Substitutions in a minibinder against a DUF6916 protein

The target is a DUF6916 domain-containing protein from Mesorhizobium.

Target sequence: MDSPAYLGNSAPSSTVGSPTMIENLTRSHFEPHVGDVFAIATEGADVPLVLNEAKPLGTALREGGAFSLSFIGPAASLLPQATYPLRHAVLGEVEIFIVPVGRHKDGVVYEAVFT

Starting minibinder sequence: SRLVRERAAELRRLFDEFPEIAERIYRRFAGALRAAGGELSDEEIFLITFEVIKRWHEFRKNQ

Nothing here is measured: every structure and every effect on binding is a computed prediction.

1. Does F29T undermine what the working design, for now the starting sequence, is predicted to do well? Result: Yes, it weakens predicted binding. Binder Phe29, in helix 2, rests against target Phe97, Val99, Ala112 and Val113, while the mutant cannot be placed reliably. Threonine is probably too small and polar to cover this hydrophobic patch.

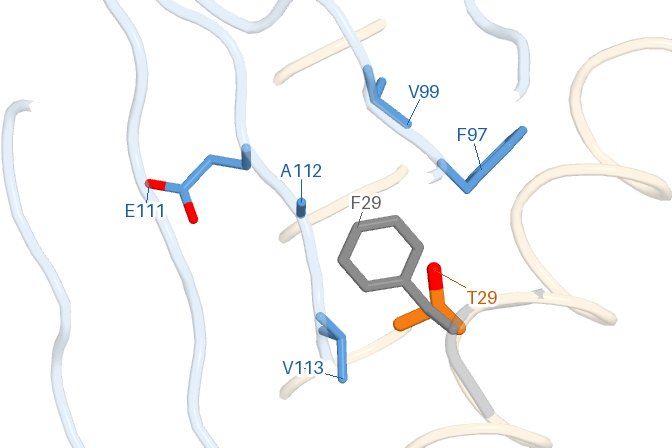
F29T laid onto the working design's pose, with the old side chain gray, the new one orange, and target residues, including Phe97, Val99 and Val113, blue. Only one of the repeated predictions is pictured each time, with dashes for its possible hydrogen bonds; the text counts only contacts that most of the models share.

2. How does F29N affect the binder's predicted affinity? Result: Predicted affinity falls sharply. Asparagine offers a short, polar amide to the same nonpolar strand residues, and again no dependable binding arrangement emerges. Burying an amide without hydrogen-bond partners is costly, which may add to the loss of the ring.

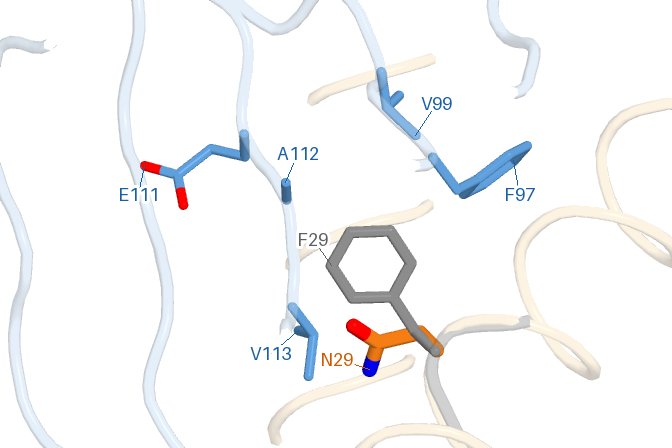
F29N laid onto the working design's pose, beside target Phe97, Val99 and Val113.

3. What is the expected consequence of I25L for target engagement? Result: Engagement is predicted to be much weaker. Binder Ile25, in helix 2, touches target Gln81 and Val99; with leucine, the binder's placement is uncertain. The two side chains are hydrophobic isomers, so the position of the branch seems to matter.

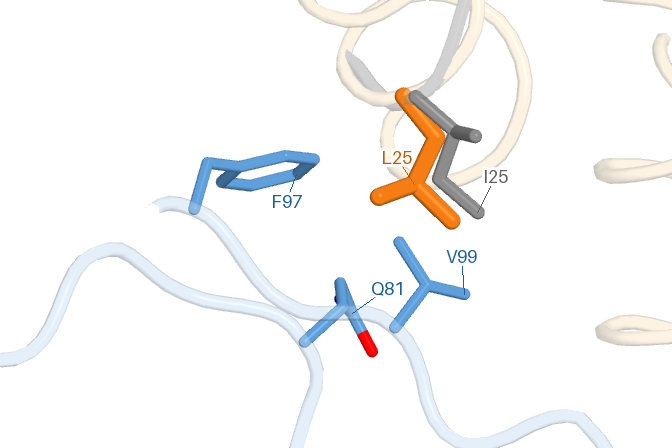
I25L laid onto the working design's pose, near target Gln81, Phe97 and Val99.

4. Is E39S tolerated without loss of predicted affinity? Result: No, predicted affinity is lost. Binder Glu39 sits in a loop and makes no consistent target contact in the starting design, yet the mutant has no reliable docking. The contacts do not explain this result.

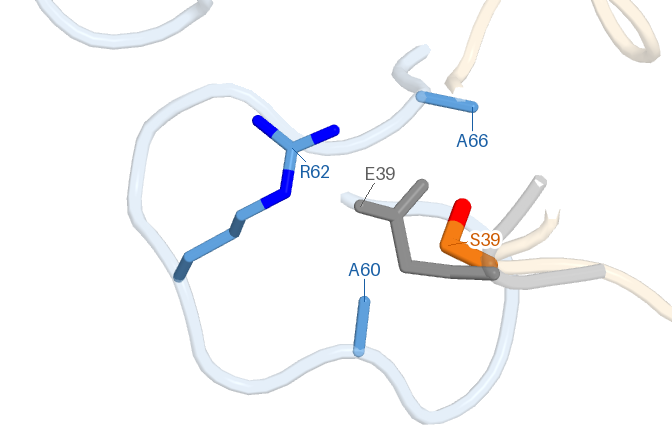
E39S with target Ala60, Arg62 and Ala66.

5. In short, what does E44S do to modelled binding? Result: Modelled binding is greatly reduced. Binder Glu44, in helix 3, only grazes target Thr59, but replacing it leaves the complex poorly defined. So faint a contact hardly explains the loss; the missing charge or serine's low preference for helices might contribute.

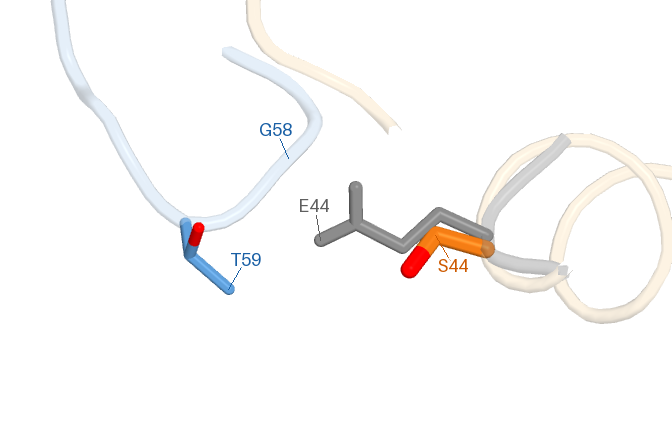
E44S laid onto the working design's pose, near target Gly58 and Thr59.

6. Is the A36L mutant a predicted improvement over the working design? Result: No, it is a large step backward in predicted binding. Binder Ala36, in helix 2, lies against target Ala66, and the leucine mutant finds no convincing fit. A spot that suits a methyl group may lack room for a bulky side chain.

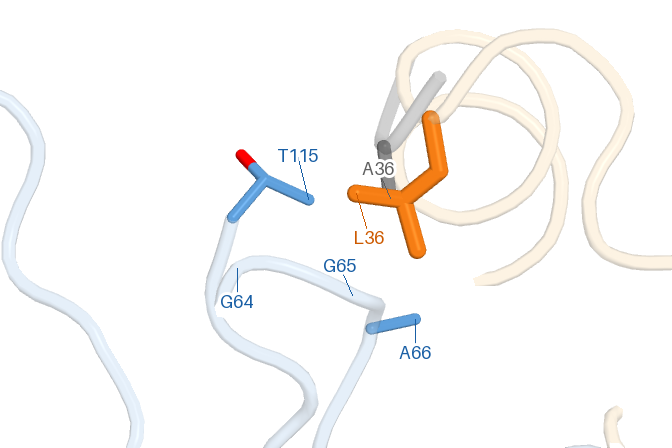
A36L laid onto the working design's pose, near target Gly65, Ala66 and Thr115.

7. Does I25V undermine the working design's predicted hold on the target? Result: Yes, the predicted hold weakens. Valine keeps isoleucine's branch near the backbone but has one carbon fewer, so it may not reach target Gln81 and Val99 as well. The mutant's placement is too uncertain to confirm this. Together with I25L, it suggests that both length and shape count here.

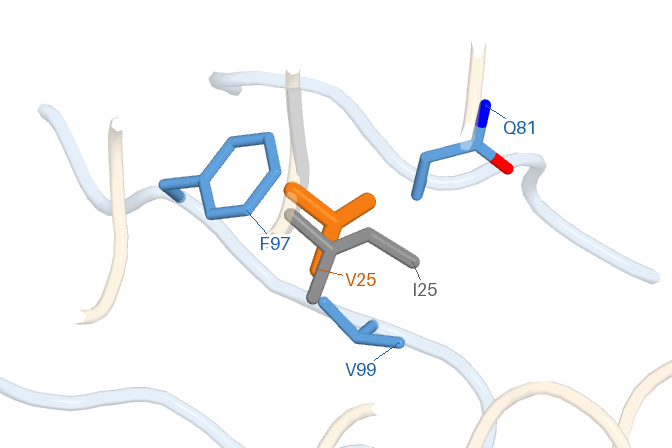
I25V laid onto the working design's pose, near target Gln81, Phe97 and Val99.

8. What effect does I21S have on computed affinity? Result: Computed affinity increases greatly, and this mutant becomes the working design. Binder Ile21, in a loop, leans against target Gln81, whereas Ser21 makes a hydrogen bond to it through the binder's backbone. The smaller side chain may let the loop settle closer to this polar residue. The gain comes even though binder Leu40 loses its packing against target Gly58, and binder Phe59 its contact with target Val108.

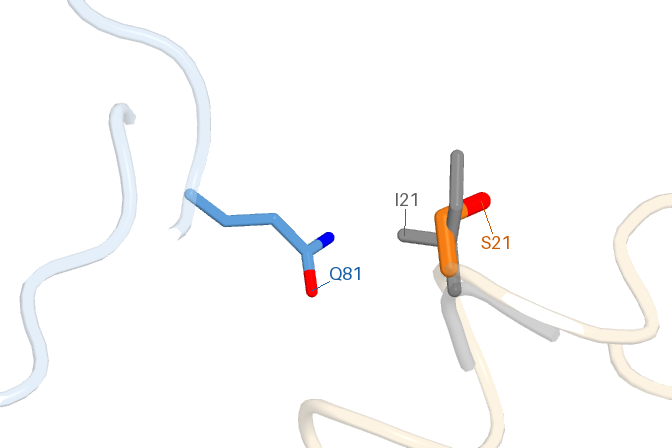
I21S beside target Gln81.

9. What should R34L be expected to do to target engagement? Result: Much weaker engagement is predicted. Binder Arg34, in helix 2, has no lasting contact with the target, yet the mutant cannot be docked with any certainty. The interface offers no explanation, though trading a charge for a hydrophobic group could disturb the binder's own fold.

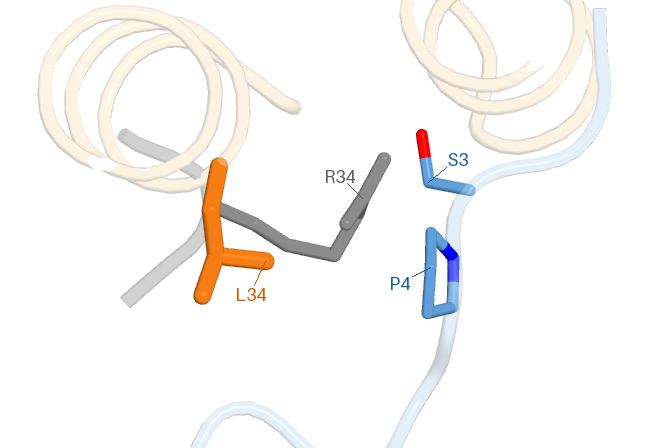
R34L laid onto the working design's pose, with target Ser3 and Pro4.

10. Can the binder take F29Y without losing predicted affinity? Result: No, predicted affinity drops. Binder Tyr29 gains a hydrogen bond to the backbone of target Ala112 and still touches Ala112 and Val113, but gives up phenylalanine's contacts with target Phe97, Val99 and Glu111. Accommodating the hydroxyl appears to cost more in packing than the bond returns.

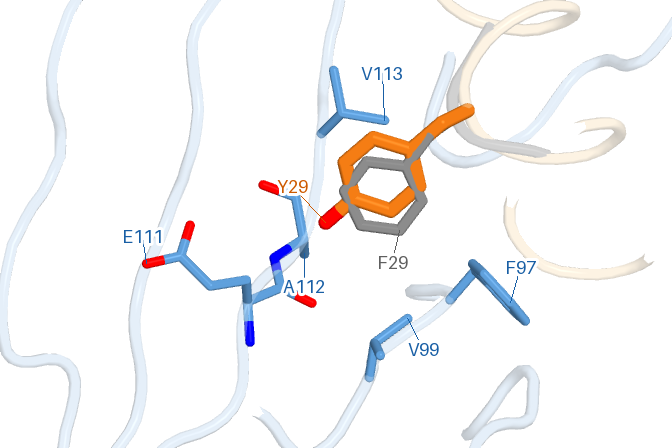
F29Y among target Phe97, Val99, Glu111, Ala112 and Val113.

11. What is the overall consequence of F59M for modelled binding? Result: Modelled binding is strongly reduced. Binder Phe59, in helix 3, nestles against target Leu78 and the stretch from Pro100 to Arg103. The mutant docks differently, with Met59 meeting target Asn52, Ile72 and Val109 instead. The broad, rigid ring probably helps fix the binder's orientation in a way flexible methionine cannot.

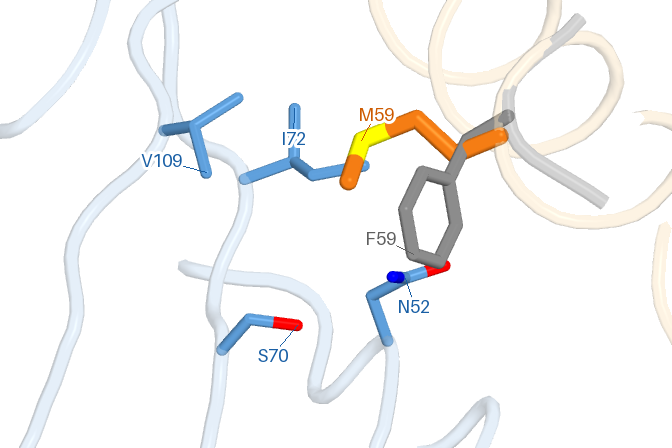
F59M with the old binder laid onto the new pose, near target Asn52, Ile72 and Val109.

12. Does the F29M mutant improve on the working design's predicted binding? Result: No, it is predicted to be on par, and Phe29 stays. Binder Met29 keeps the contacts with target Phe97, Val99, Ala112 and Val113, losing only Glu111. Set beside threonine, asparagine and tyrosine, this suggests that the position needs a large, nonpolar side chain, which need not be aromatic.

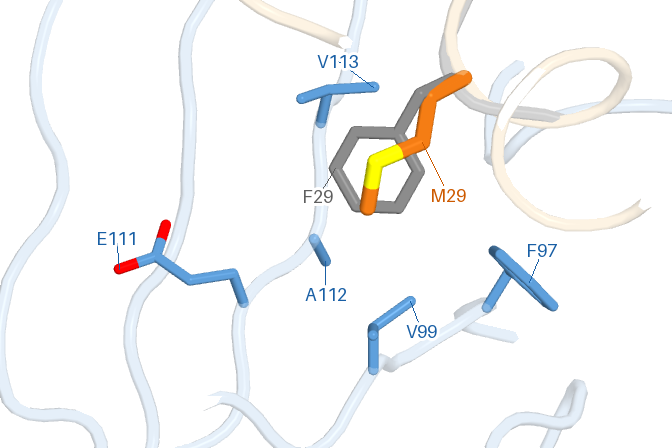
F29M among target Phe97, Val99, Glu111, Ala112 and Val113.

13. Does V52L undercut what the working design does well in the predictions? Result: Yes, predicted binding suffers badly. Binder Val52, in helix 3, sits against target Val99, but Leu52 meets target Glu111 instead, and the backbone hydrogen bond from binder Ser21 to target Gln81 disappears. The longer side chain may shift the binder enough to disturb another part of the interface.

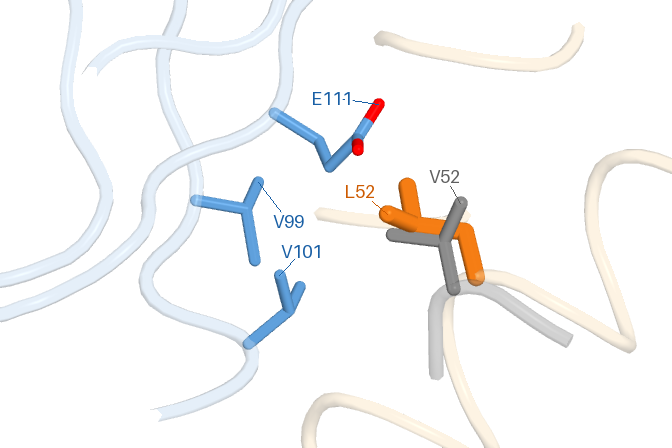
V52L near target Val99, Val101 and Glu111.

14. How does computed affinity respond to A8V? Result: There is no discernible effect on computed affinity, and the substitution is not kept. Binder position 8 lies in helix 1, where neither alanine nor valine makes a persistent target contact, so the added bulk probably leaves the interface alone.

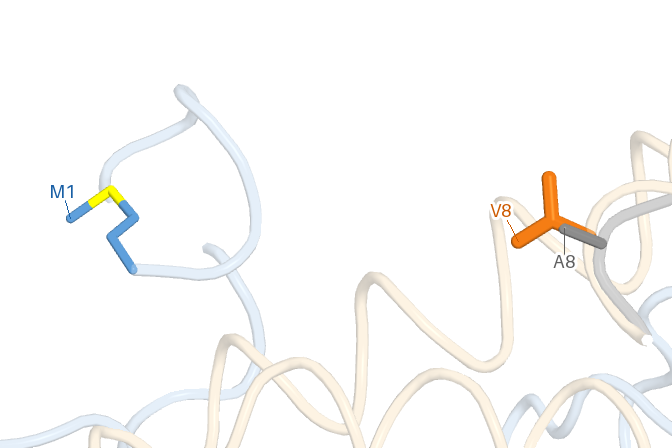
A8V with target Met1.

15. What change in target engagement is expected from L40E? Result: Engagement is predicted to weaken. Binder Leu40, in a loop, only brushes target Leu57, Gly58 and Ala66. Glu40 rests against Gly58 and hydrogen-bonds to the backbone of target Thr59. Elsewhere, binder Leu33 gains contact with target Leu57, while binder Glu39 loses contact with target Ala60. These contacts do not clearly explain the decline; drawing a charged group out of water may cost more than they repay.

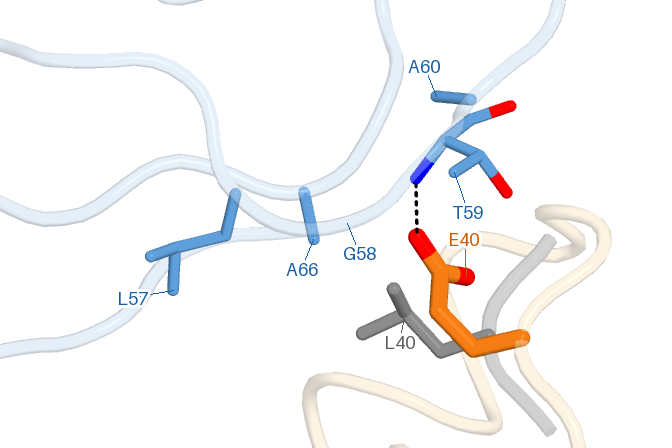
L40E near target Leu57, Gly58, Thr59 and Ala60.

16. Is E39Y tolerated with predicted affinity intact? Result: Yes, predicted affinity is about unchanged, and Glu39 stays. In the working design, binder Glu39 now touches target Ala60 and Arg62 and forms a salt bridge with the latter. Tyr39 instead lies against target Gly65 and hydrogen-bonds to the backbone of target Ala66. One set of loop contacts seems to replace the other, which the short serine tried earlier may have been unable to manage.

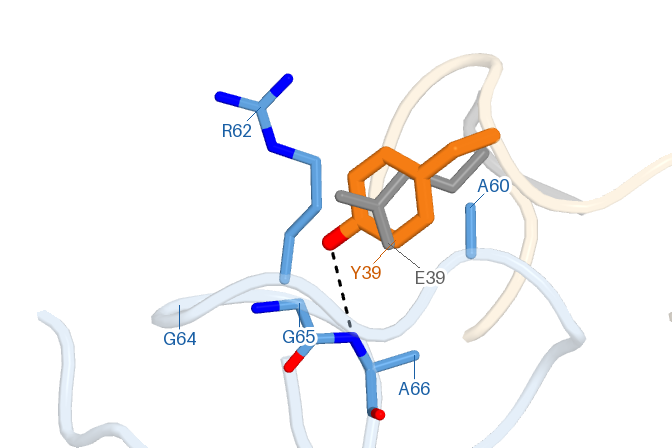
E39Y near target Ala60, Arg62, Gly65 and Ala66.

17. In sum, what does A32N mean for modelled binding? Result: Modelled binding is essentially unaltered, so the substitution is not carried forward. Binder Ala32, in helix 2, scarcely reaches target Val113 and Thr115. Asn32 hydrogen-bonds to the backbone of Val113, and binder Arg24 gains contact with target Gln81. The new bond may merely replace those the amide would make with water.

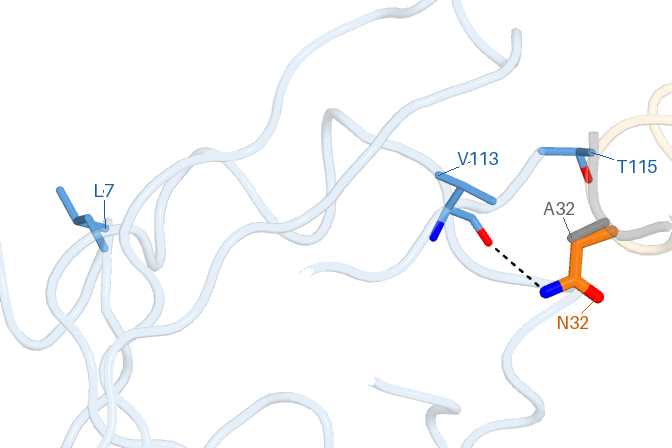
A32N near target Leu7, Val113 and Thr115.

18. Is the A32Q mutant predicted to bind better than the working design? Result: Yes, it is a predicted improvement, and it becomes the working design. Like asparagine, binder Gln32 hydrogen-bonds to the backbone of target Val113, but it also packs against that residue, which alanine only skims. Its extra methylene probably allows both interactions at once. Binder Glu39 loses its contact with target Ala60 without cancelling the gain.

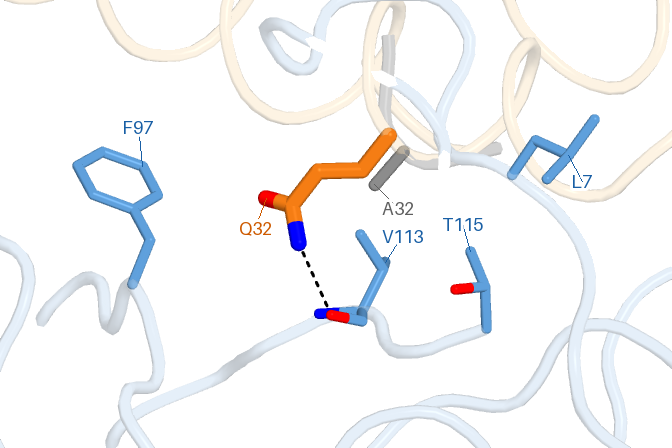
A32Q near target Phe97, Val113 and Thr115.

The best design overall carries I21S and A32Q. It is predicted to bind far better than the starting design, and its interface is modelled with confidence.

Final sequence: SRLVRERAAELRRLFDEFPESAERIYRRFAGQLRAAGGELSDEEIFLITFEVIKRWHEFRKNQ

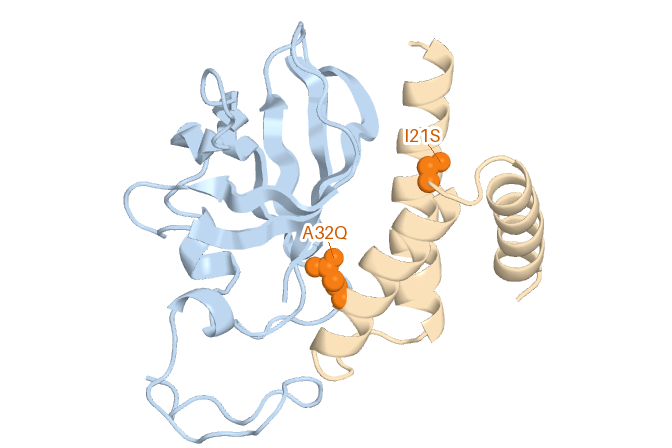
The whole final complex, with the target pale blue, the binder pale orange, and the side chains changed by I21S and A32Q as orange spheres.

What does this target want from a binder? The predictions favor closely fitted hydrophobic side chains from helices 2 and 3 across the target's strands, around Phe97, Val99, Val101 and Val113. Binder position 29 does best with a large nonpolar residue, either phenylalanine or methionine. Other positions appear sensitive to shape: isoleucine is favored over leucine or valine at 25, valine over leucine at 52, alanine over leucine at 36, and phenylalanine over methionine at 59.

Around this core, the predictions favor serine at binder position 21, whose backbone bonds to target Gln81, and glutamine at 32, long enough to both bond to and pack against target Val113. In the final model, binder Arg24, Arg28 and Gln63 also hydrogen-bond to target Gln81, Thr83 and Arg103, respectively, and binder Arg55 forms a salt bridge with target Glu111, though no mutant tests these residues. Binder position 39 can meet the target's loop with either glutamate or tyrosine.

The predictions disfavor polar groups at binder position 29, glutamate at 40, and the replacement of Glu39 or Glu44 by serine or of Arg34 by leucine, even where those charged residues show little contact. A new hydrogen bond alone does not ensure better predicted binding, especially when it comes at the expense of hydrophobic packing.